# Reshaping a minibinder for an F420-dependent oxidoreductase

The surface covered by this 70-residue minibinder combined a small hydrophobic patch, a lysine-bearing loop, and a scattering of arginines, tyrosines and other polar side chains. It belonged to a TIGR03668 family PPOX class F420-dependent oxidoreductase from Actinomycetota.

Target sequence: MDEERWDAEALELARVARLATVGVDGAPALVPICFAVVDGWVGGAVDHKPKRTGQLRRLDDMDTTGTATVLVDHYDDDDWSQLWWVRIRGRAVVHRERDEEAEAVLAALAAKYAQYRTHPPAGAVYRVAMDEVRSWRATTGA

Starting binder sequence: MLTPEEATKEFFEIVASSKGKEDLAEKLKDTEVLRTLKAALNDDDYEFESEDAYVMIFATIDQLEELGLI

Backbone model:
Amino acid sequence: MDEERWDAEALELARVARLATVGVDGAPALVPICFAVVDGWVGGAVDHKPKRTGQLRRLDDMDTTGTATVLVDHYDDDDWSQLWWVRIRGRAVVHRERDEEAEAVLAALAAKYAQYRTHPPAGAVYRVAMDEVRSWRATTGA
Amino acid sequence: MLTPEEATKEFFEIVASSKGKEDLAEKLKDTEVLRTLKAALNDDDYEFESEDAYVMIFATIDQLEELGLI
Repeated sequence: MDEERWDAEALELARVARLATVGVDGAPALVPICFAVVDGWVGGAVDHKPKRTGQLRRLDDMDTTGTATVLVDHYDDDDWSQLWWVRIRGRAVVHRERDEEAEAVLAALAAKYAQYRTHPPAGAVYRVAMDEVRSWRATTGA
Repeated sequence: MLTPEEATKEFFEIVASSKGKEDLAEKLKDTEVLRTLKAALNDDDYEFESEDAYVMIFATIDQLEELGLI
């Protein structure tokens, strides 16, 4: 374990990330997601609670390109010493069947979010490998 | 009463006017907005209009509740 592992801890605590994908048209799609880290992958799921208009774009993009980028950040208008971001880029995998890796993501999501414990997502599970992790944080002034 | 769609709109108006988690929590606790959204989140048959709204609403409420602010 490295000296601080601050970016790993930040990913455990953060509740929302931004998922970026690119399809065959070259235009990026960017959506907020809930997520959990499992065994070096960022995992999320498609849910039945929201209307699904446009939701399949990210699954199709990941199937087509095999890659995605995830950004997690924190902005605090009252204290800029608390600013940070973590960017993950890597291989993307879509699980349309409940295999062992998909079940691990769902378990991690349920551990992290009360909503997912009571209303588990019913759709596909997707994972983004933490192949490239870049991060930055402000130093505390206090 | 307040529909889930109206509560969603008001929720984001409150978020936009808030300075940090404590201020947001104070404005949300014991409100019809919060009660309506928690009911909508728990209703298996209710579909939020967008994934963006759904994710932001439940992640925010989860965080405030875990912090004991609401």

Nothing here was measured; every structure and outcome was a computed prediction. Each round made one or two replacements in the parent, meaning the best design up to that point.

## Round 1: p.Glu51Arg/p.Asp62Leu

With p.Glu51Arg/p.Asp62Leu, the design was expected to be a far weaker binder, and the parent stayed. In binder helix 4, Glu51 and Asp62 had formed salt bridges with target Arg58 and Arg15, respectively. Both acids were removed, and the new arginine may have repelled target Arg58, although the variant could not be placed reliably.

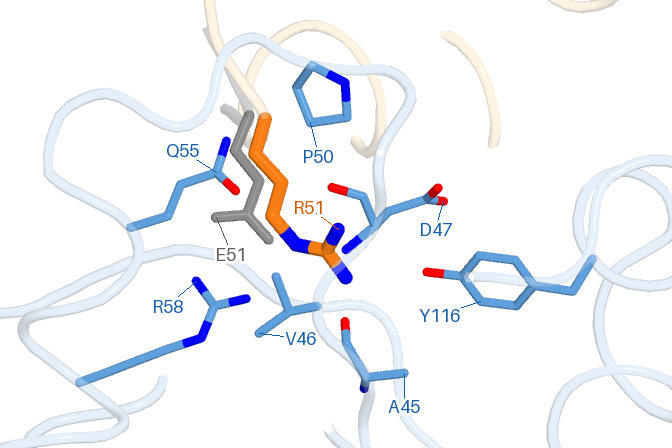
Binder p.Glu51Arg overlaid on the parent's pose, old side chain gray and new orange, with target residues including Pro50, Gln55 and Arg58 in blue. The close-ups each come from a single predicted structure, whose polar contacts are dashed; some don't hold up in repeat predictions, and the text doesn't count them.

## Round 2: p.Asp43Ser

The loop replacement p.Asp43Ser was expected to give a comparable binder and was not adopted. Both residues hydrogen-bonded to target Lys49 through their backbone, which probably explained why the side chain mattered little.

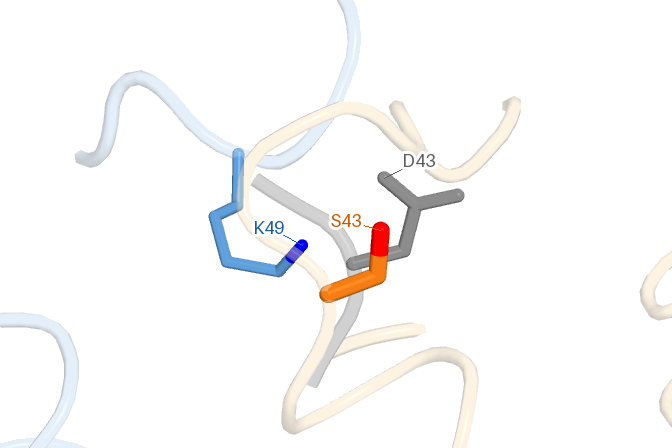
Binder p.Asp43Ser beside target Lys49.

## Round 3: p.Glu47Asp/p.Glu49Thr

A weaker binder was expected from p.Glu47Asp/p.Glu49Thr, so the parent remained. Both binder loop glutamates had rested against target Lys51, and Glu49 had paired with its charge. Shorter side chains and one fewer acid plausibly loosened that hold, but no trustworthy pose confirmed it.

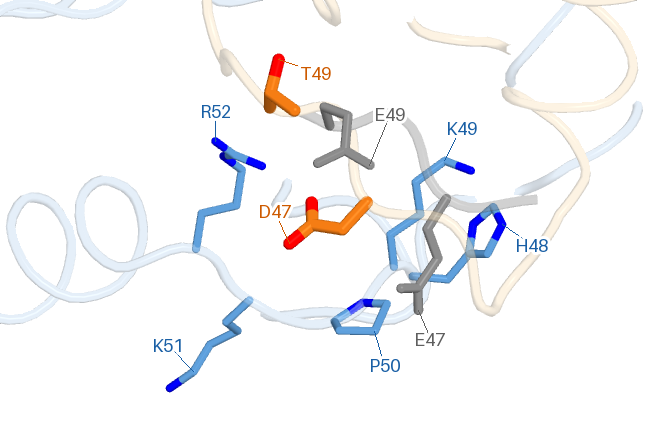
Binder p.Glu47Asp/p.Glu49Thr with target Lys49, Pro50 and Lys51.

## Round 4: p.Leu41Ser/p.Asp52Met

The p.Leu41Ser/p.Asp52Met variant was expected to be a weaker binder and was dropped. Leu41, in binder helix 3, had met target Gln115 through packing and a backbone hydrogen bond, while Asp52 in helix 4 lay against target Pro32. Serine offered less packing surface, but with the pose uncertain, neither replacement could be singled out.

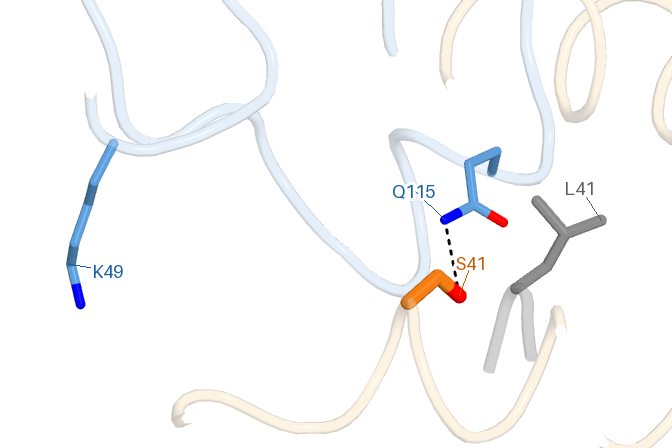
Binder p.Leu41Ser near target Lys49 and Gln115.

## Round 5: p.Asp44Thr

After p.Asp44Thr, the design was expected to be about as strong a binder as the parent, which was retained. The binder's loop aspartate had hydrogen-bonded to target His119, whereas threonine only grazed target His48, Lys49 and His119. That bond apparently contributed little.

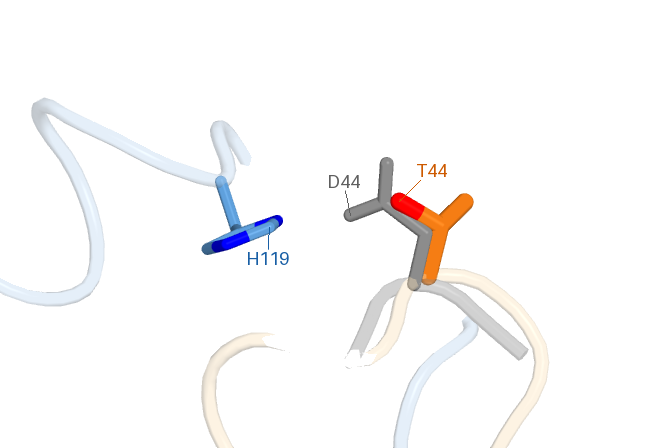
Binder p.Asp44Thr beside target His119.

## Round 6: p.Leu41Ile/p.Glu47Pro

The pair p.Leu41Ile/p.Glu47Pro was expected to make a weaker binder and was set aside. Binder Leu41 had contacted target Gln115, and binder Glu47 target Lys51. Isoleucine's branching near the backbone might have disturbed helix 3, or proline's rigid ring might have bent the loop; no dependable pose distinguished these possibilities.

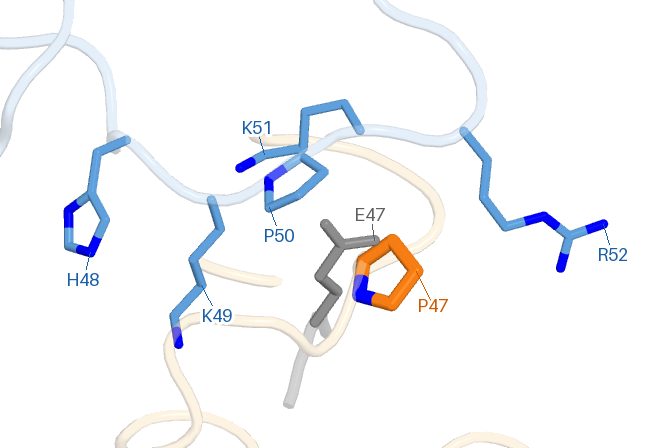
Binder p.Glu47Pro with the target stretch from His48 to Arg52.

## Round 7: p.Phe58Ile/p.Asp62Ala

With p.Phe58Ile/p.Asp62Ala, the design was expected to be a far stronger binder and became the parent. In binder helix 4, Ile58 kept phenylalanine's contacts with target Cys34, Gln115 and Tyr116, but not Tyr113. Binder Ala62 gave up the salt bridge to target Arg15 and instead packed against that arginine and Tyr113.

Nearby, binder Val55 reached target Pro32 and binder Ala59 reached target Arg15, while binder Tyr54 stopped packing against target Gln115. Two smaller side chains may have let the helix settle more snugly, though their separate contributions were unknown.

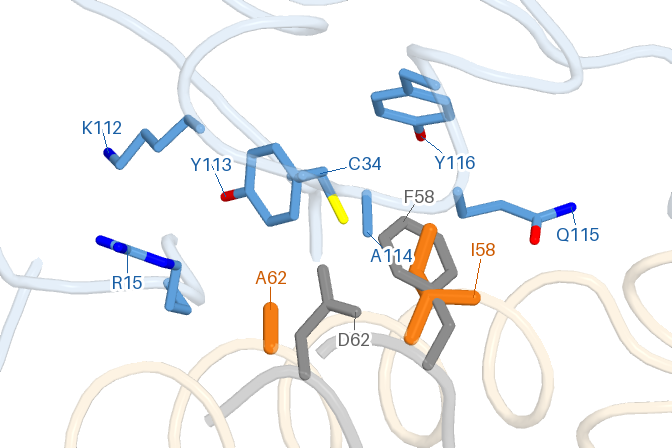
Binder p.Phe58Ile/p.Asp62Ala among target Arg15, Cys34, Tyr113, Gln115 and Tyr116.

## Round 8: p.Ser50Glu/p.Glu66Gln

A stronger binder was expected from p.Ser50Glu/p.Glu66Gln, and both replacements were carried forward. Binder loop position 50 only brushed target Pro50, before and after. In helix 4, binder Gln66 exchanged a salt bridge with target Arg15 for packing, and binder Tyr54 lost its hydrogen bond to target Gln115. These contacts did not explain the gain.

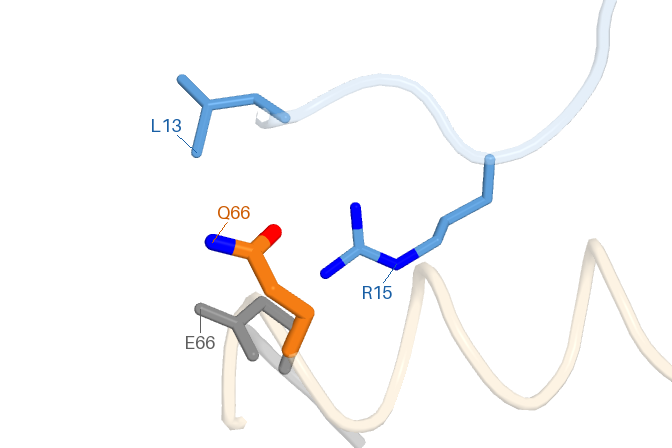
Binder p.Glu66Gln near target Leu13 and Arg15.

## Round 9: p.Glu51Trp/p.Val55Leu

The p.Glu51Trp/p.Val55Leu variant was expected to be a much weaker binder and was discarded. Binder Glu51 had touched target Pro50 and Gln55 while pairing with Arg58, and binder Val55 had sat against target Pro32 and Ile33. No reliable pose emerged; lost charge, added bulk or both could have unseated helix 4.

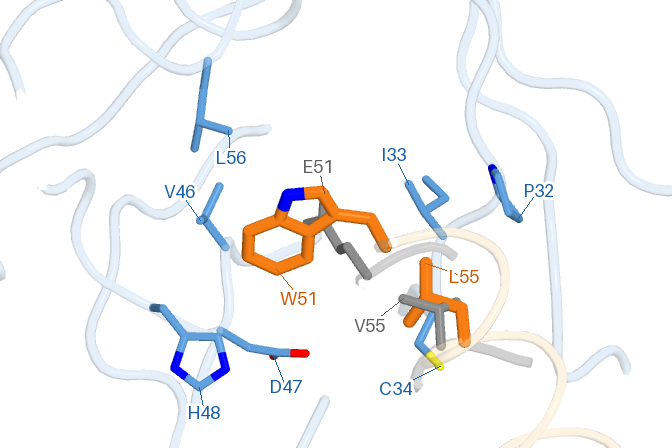
Binder p.Glu51Trp/p.Val55Leu with target Pro32, Ile33, Val46 and Asp47.

## Round 10: p.Lys19Ser/p.Ile58Ala

Introducing p.Lys19Ser/p.Ile58Ala was expected to give a far weaker binder, leaving the parent in place. Binder loop residue Lys19 had scarcely reached target Asp78, whereas binder Ile58 had nestled against target Cys34, Gln115 and Tyr116. Alanine may have left that space underfilled, although the pose was unresolved and neither replacement was tested alone.

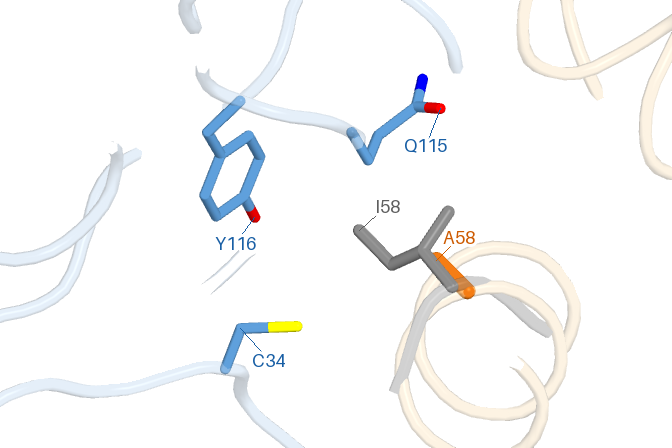
Binder p.Ile58Ala facing target Cys34, Gln115 and Tyr116.

## Round 11: p.Lys21Leu/p.Glu51Arg

The design carrying p.Lys21Leu/p.Glu51Arg was expected to be a far weaker binder and was not kept. Lys21, in binder helix 2, had hydrogen-bonded to target His74, and binder Glu51 had paired with target Arg58. The variant had no convincing placement. Every loss of Glu51 had now accompanied a large setback, suggesting that its charge mattered, though always alongside another replacement.

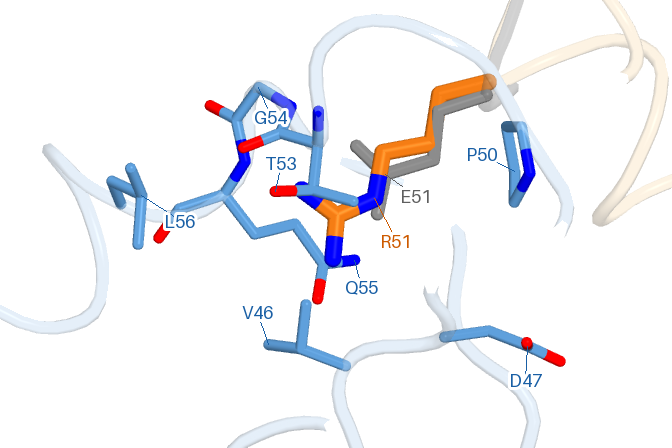
Binder p.Glu51Arg overlaid on the parent's pose, near target Asp47, Pro50 and Gln55.

## Round 12: p.Val15Glu

The single replacement p.Val15Glu was expected to yield a stronger binder and entered the parent. Neither residue at this position in binder helix 1 made a lasting contact with the target, so the interface offered no direct explanation.

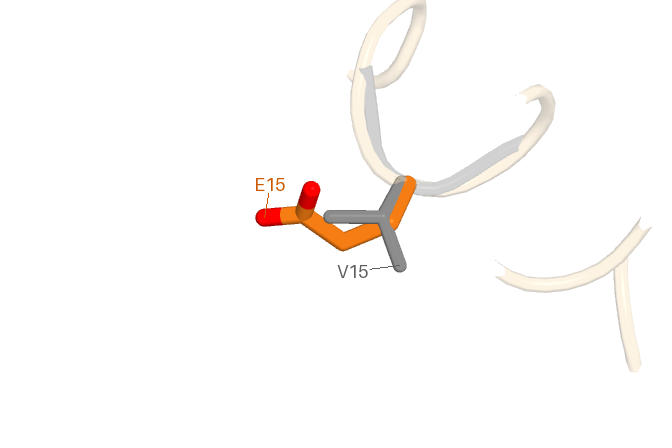
Binder p.Val15Glu, with no target residue close enough to draw.

## Round 13: p.Asp52Ile/p.Met56Phe

With p.Asp52Ile/p.Met56Phe, the design was expected to be a weaker binder and went no further. Both binder helix 4 positions still touched target Pro32, and position 56 also kept target Val16. Elsewhere, binder Ala62 and Gln63 lost their packing against target Arg15, and binder Asp44 lost its bond to target His119. The bulkier pair may have shifted the helix, preserving local contacts at the expense of distant ones.

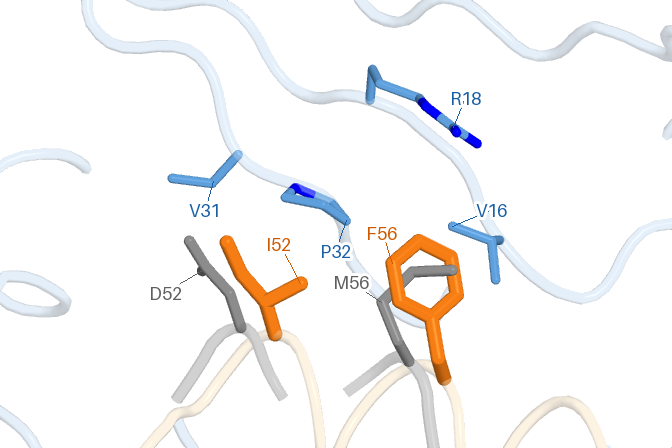
Binder p.Asp52Ile/p.Met56Phe with target Val16, Arg18, Val31 and Pro32.

## Round 14: p.Asp43Trp/p.Ala59Asp

A far weaker binder was expected from p.Asp43Trp/p.Ala59Asp, and the parent stood. Binder Asp43 had bonded to target Lys49 through its backbone, while binder Ala59 had rested on target Arg15. Despite that nearby positive charge, aspartate may have been costly to bury, or tryptophan may have crowded a loop that had tolerated serine. The pose was too uncertain to tell.

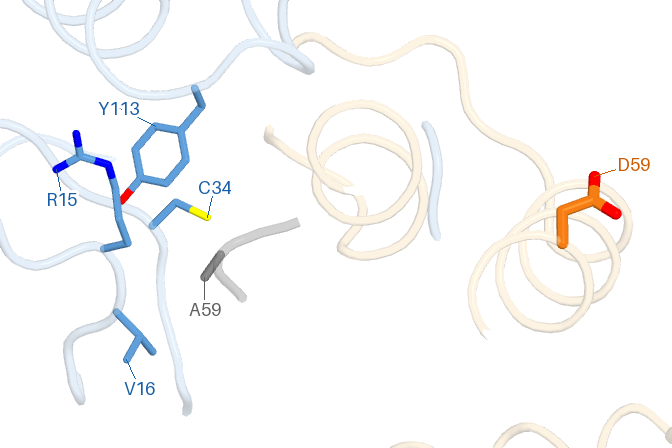
Binder p.Ala59Asp overlaid on the parent's pose, among target Arg15, Val16, Cys34 and Tyr113.

## Round 15: p.Lys19Arg/p.Gly20Lys

The p.Lys19Arg/p.Gly20Lys variant was expected to be a stronger binder and took over as parent. In this binder loop, Lys19 had only skimmed target Asp78, and Gly20 had lacked a steady partner. Binder Arg19 now formed salt bridges with target Asp77 and Asp78, also meeting Asp77 through packing and a backbone-to-backbone hydrogen bond. Binder Lys20 lay against target Asp76 and Asp78, pairing with the latter's charge.

Matching a basic loop to an acidic one probably helped, even though binder Glu22 approached the like charge of target Asp76. Binder Gln63 also gained contacts with target Leu13 and Ala14, while binder Ala59 lost its packing against target Arg15.

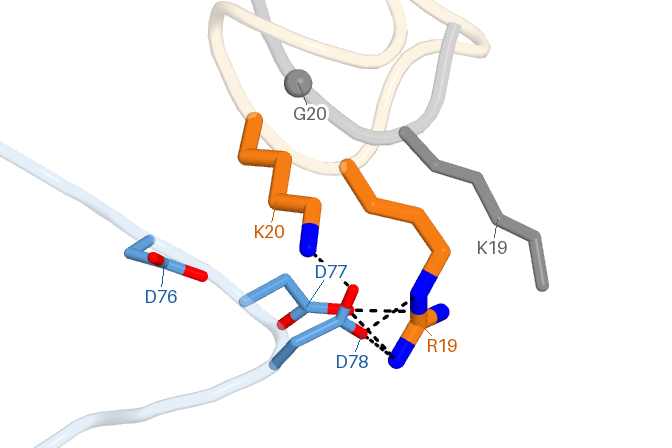
Binder p.Lys19Arg/p.Gly20Lys beside target Asp76, Asp77 and Asp78.

## Round 16: p.Arg19Leu/p.Glu49Tyr

The pair p.Arg19Leu/p.Glu49Tyr was expected to produce a much weaker binder and was rejected. It removed the binder charges that had paired with target Asp77 and Asp78 in one loop and target Lys51 in another. Losing both anchors was a plausible cause, though the complex could not be modelled with confidence.

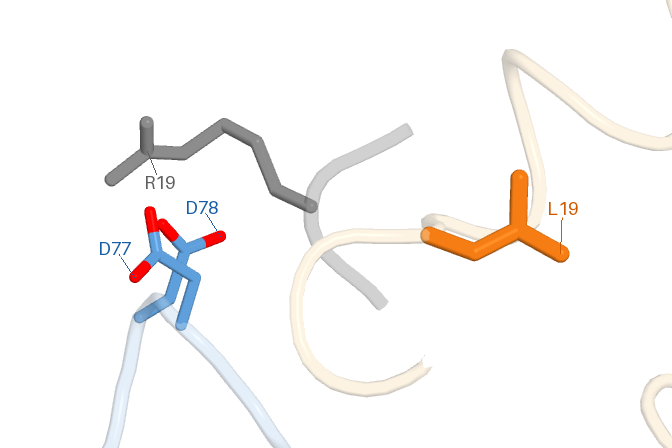
Binder p.Arg19Leu overlaid on the parent's pose, beside target Asp77 and Asp78.

## Round 17: p.Glu47Arg

With p.Glu47Arg, the design was expected to be a similarly strong binder, so the parent was kept. Like glutamate, binder Arg47 leaned on target Lys51, and it added packing against target Lys49 and hydrogen bonds to the target backbone at His48 and Pro50. Extra contacts brought no clear benefit, and the sign of the charge seemed unimportant here.

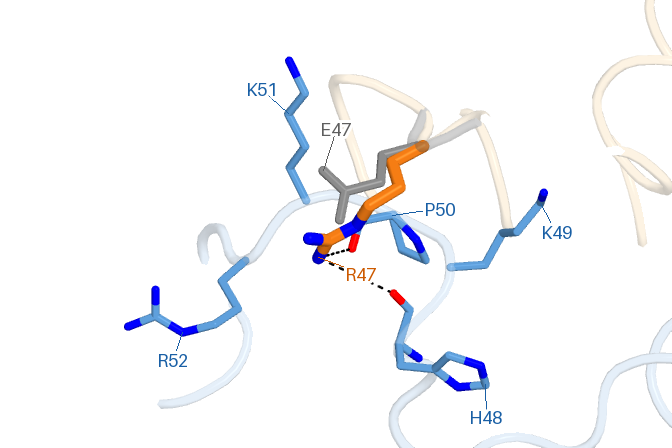
Binder p.Glu47Arg with target His48, Lys49, Pro50 and Lys51.

## The final design

The best design came from round 15 and carried p.Val15Glu/p.Lys19Arg/p.Gly20Lys/p.Ser50Glu/p.Phe58Ile/p.Asp62Ala/p.Glu66Gln. It was expected to be a far stronger binder than the starting design, and its interface was predicted with confidence.

Final binder sequence: MLTPEEATKEFFEIEASSRKKEDLAEKLKDTEVLRTLKAALNDDDYEFEEEDAYVMIIATIAQLEQLGLI

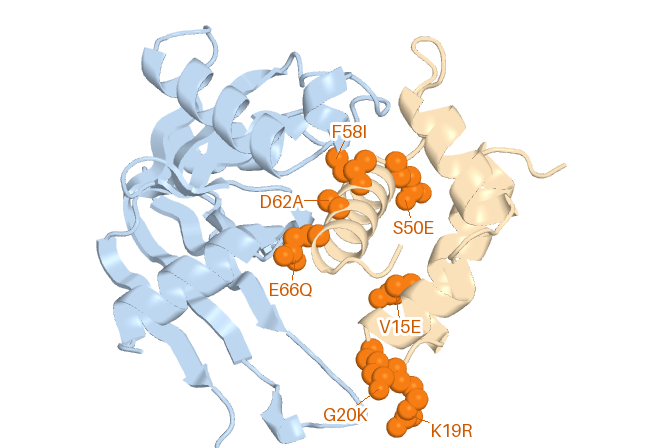
The whole final complex, target pale blue and binder pale orange, with side chains that differ from the start as orange spheres.

## What the predictions favored

Binder helix 4 carried much of the interface, and the predictions favored modest side chains along it: Val55 against target Pro32 and Ile33, Met56 and Ala59 against target Val16, Ile58 against target Cys34, Gln115 and Tyr116, and Ala62 against target Arg15 and Tyr113. Target Arg15 did not need an acidic partner, and was also met by the binder's neutral Gln63 and Gln66.

Elsewhere, the predictions favored complementary charge: acids at binder positions 49 and 51 for target Lys51 and Arg58, and bases at binder positions 19 and 20 for the target's aspartate loop. Binder Phe48 and Tyr54, never varied, packed against target Lys49 and Pro50, while binder backbone groups held Lys49. Glutamate was also preferred at binder position 15, for unclear reasons.

The changes to avoid were removing those paired charges, adding bulk at binder positions 52, 55 and 56, shrinking position 58 to alanine, charging position 59, and replacing Leu41. Each warning rested on paired replacements, so the cost of any one change remained an inference.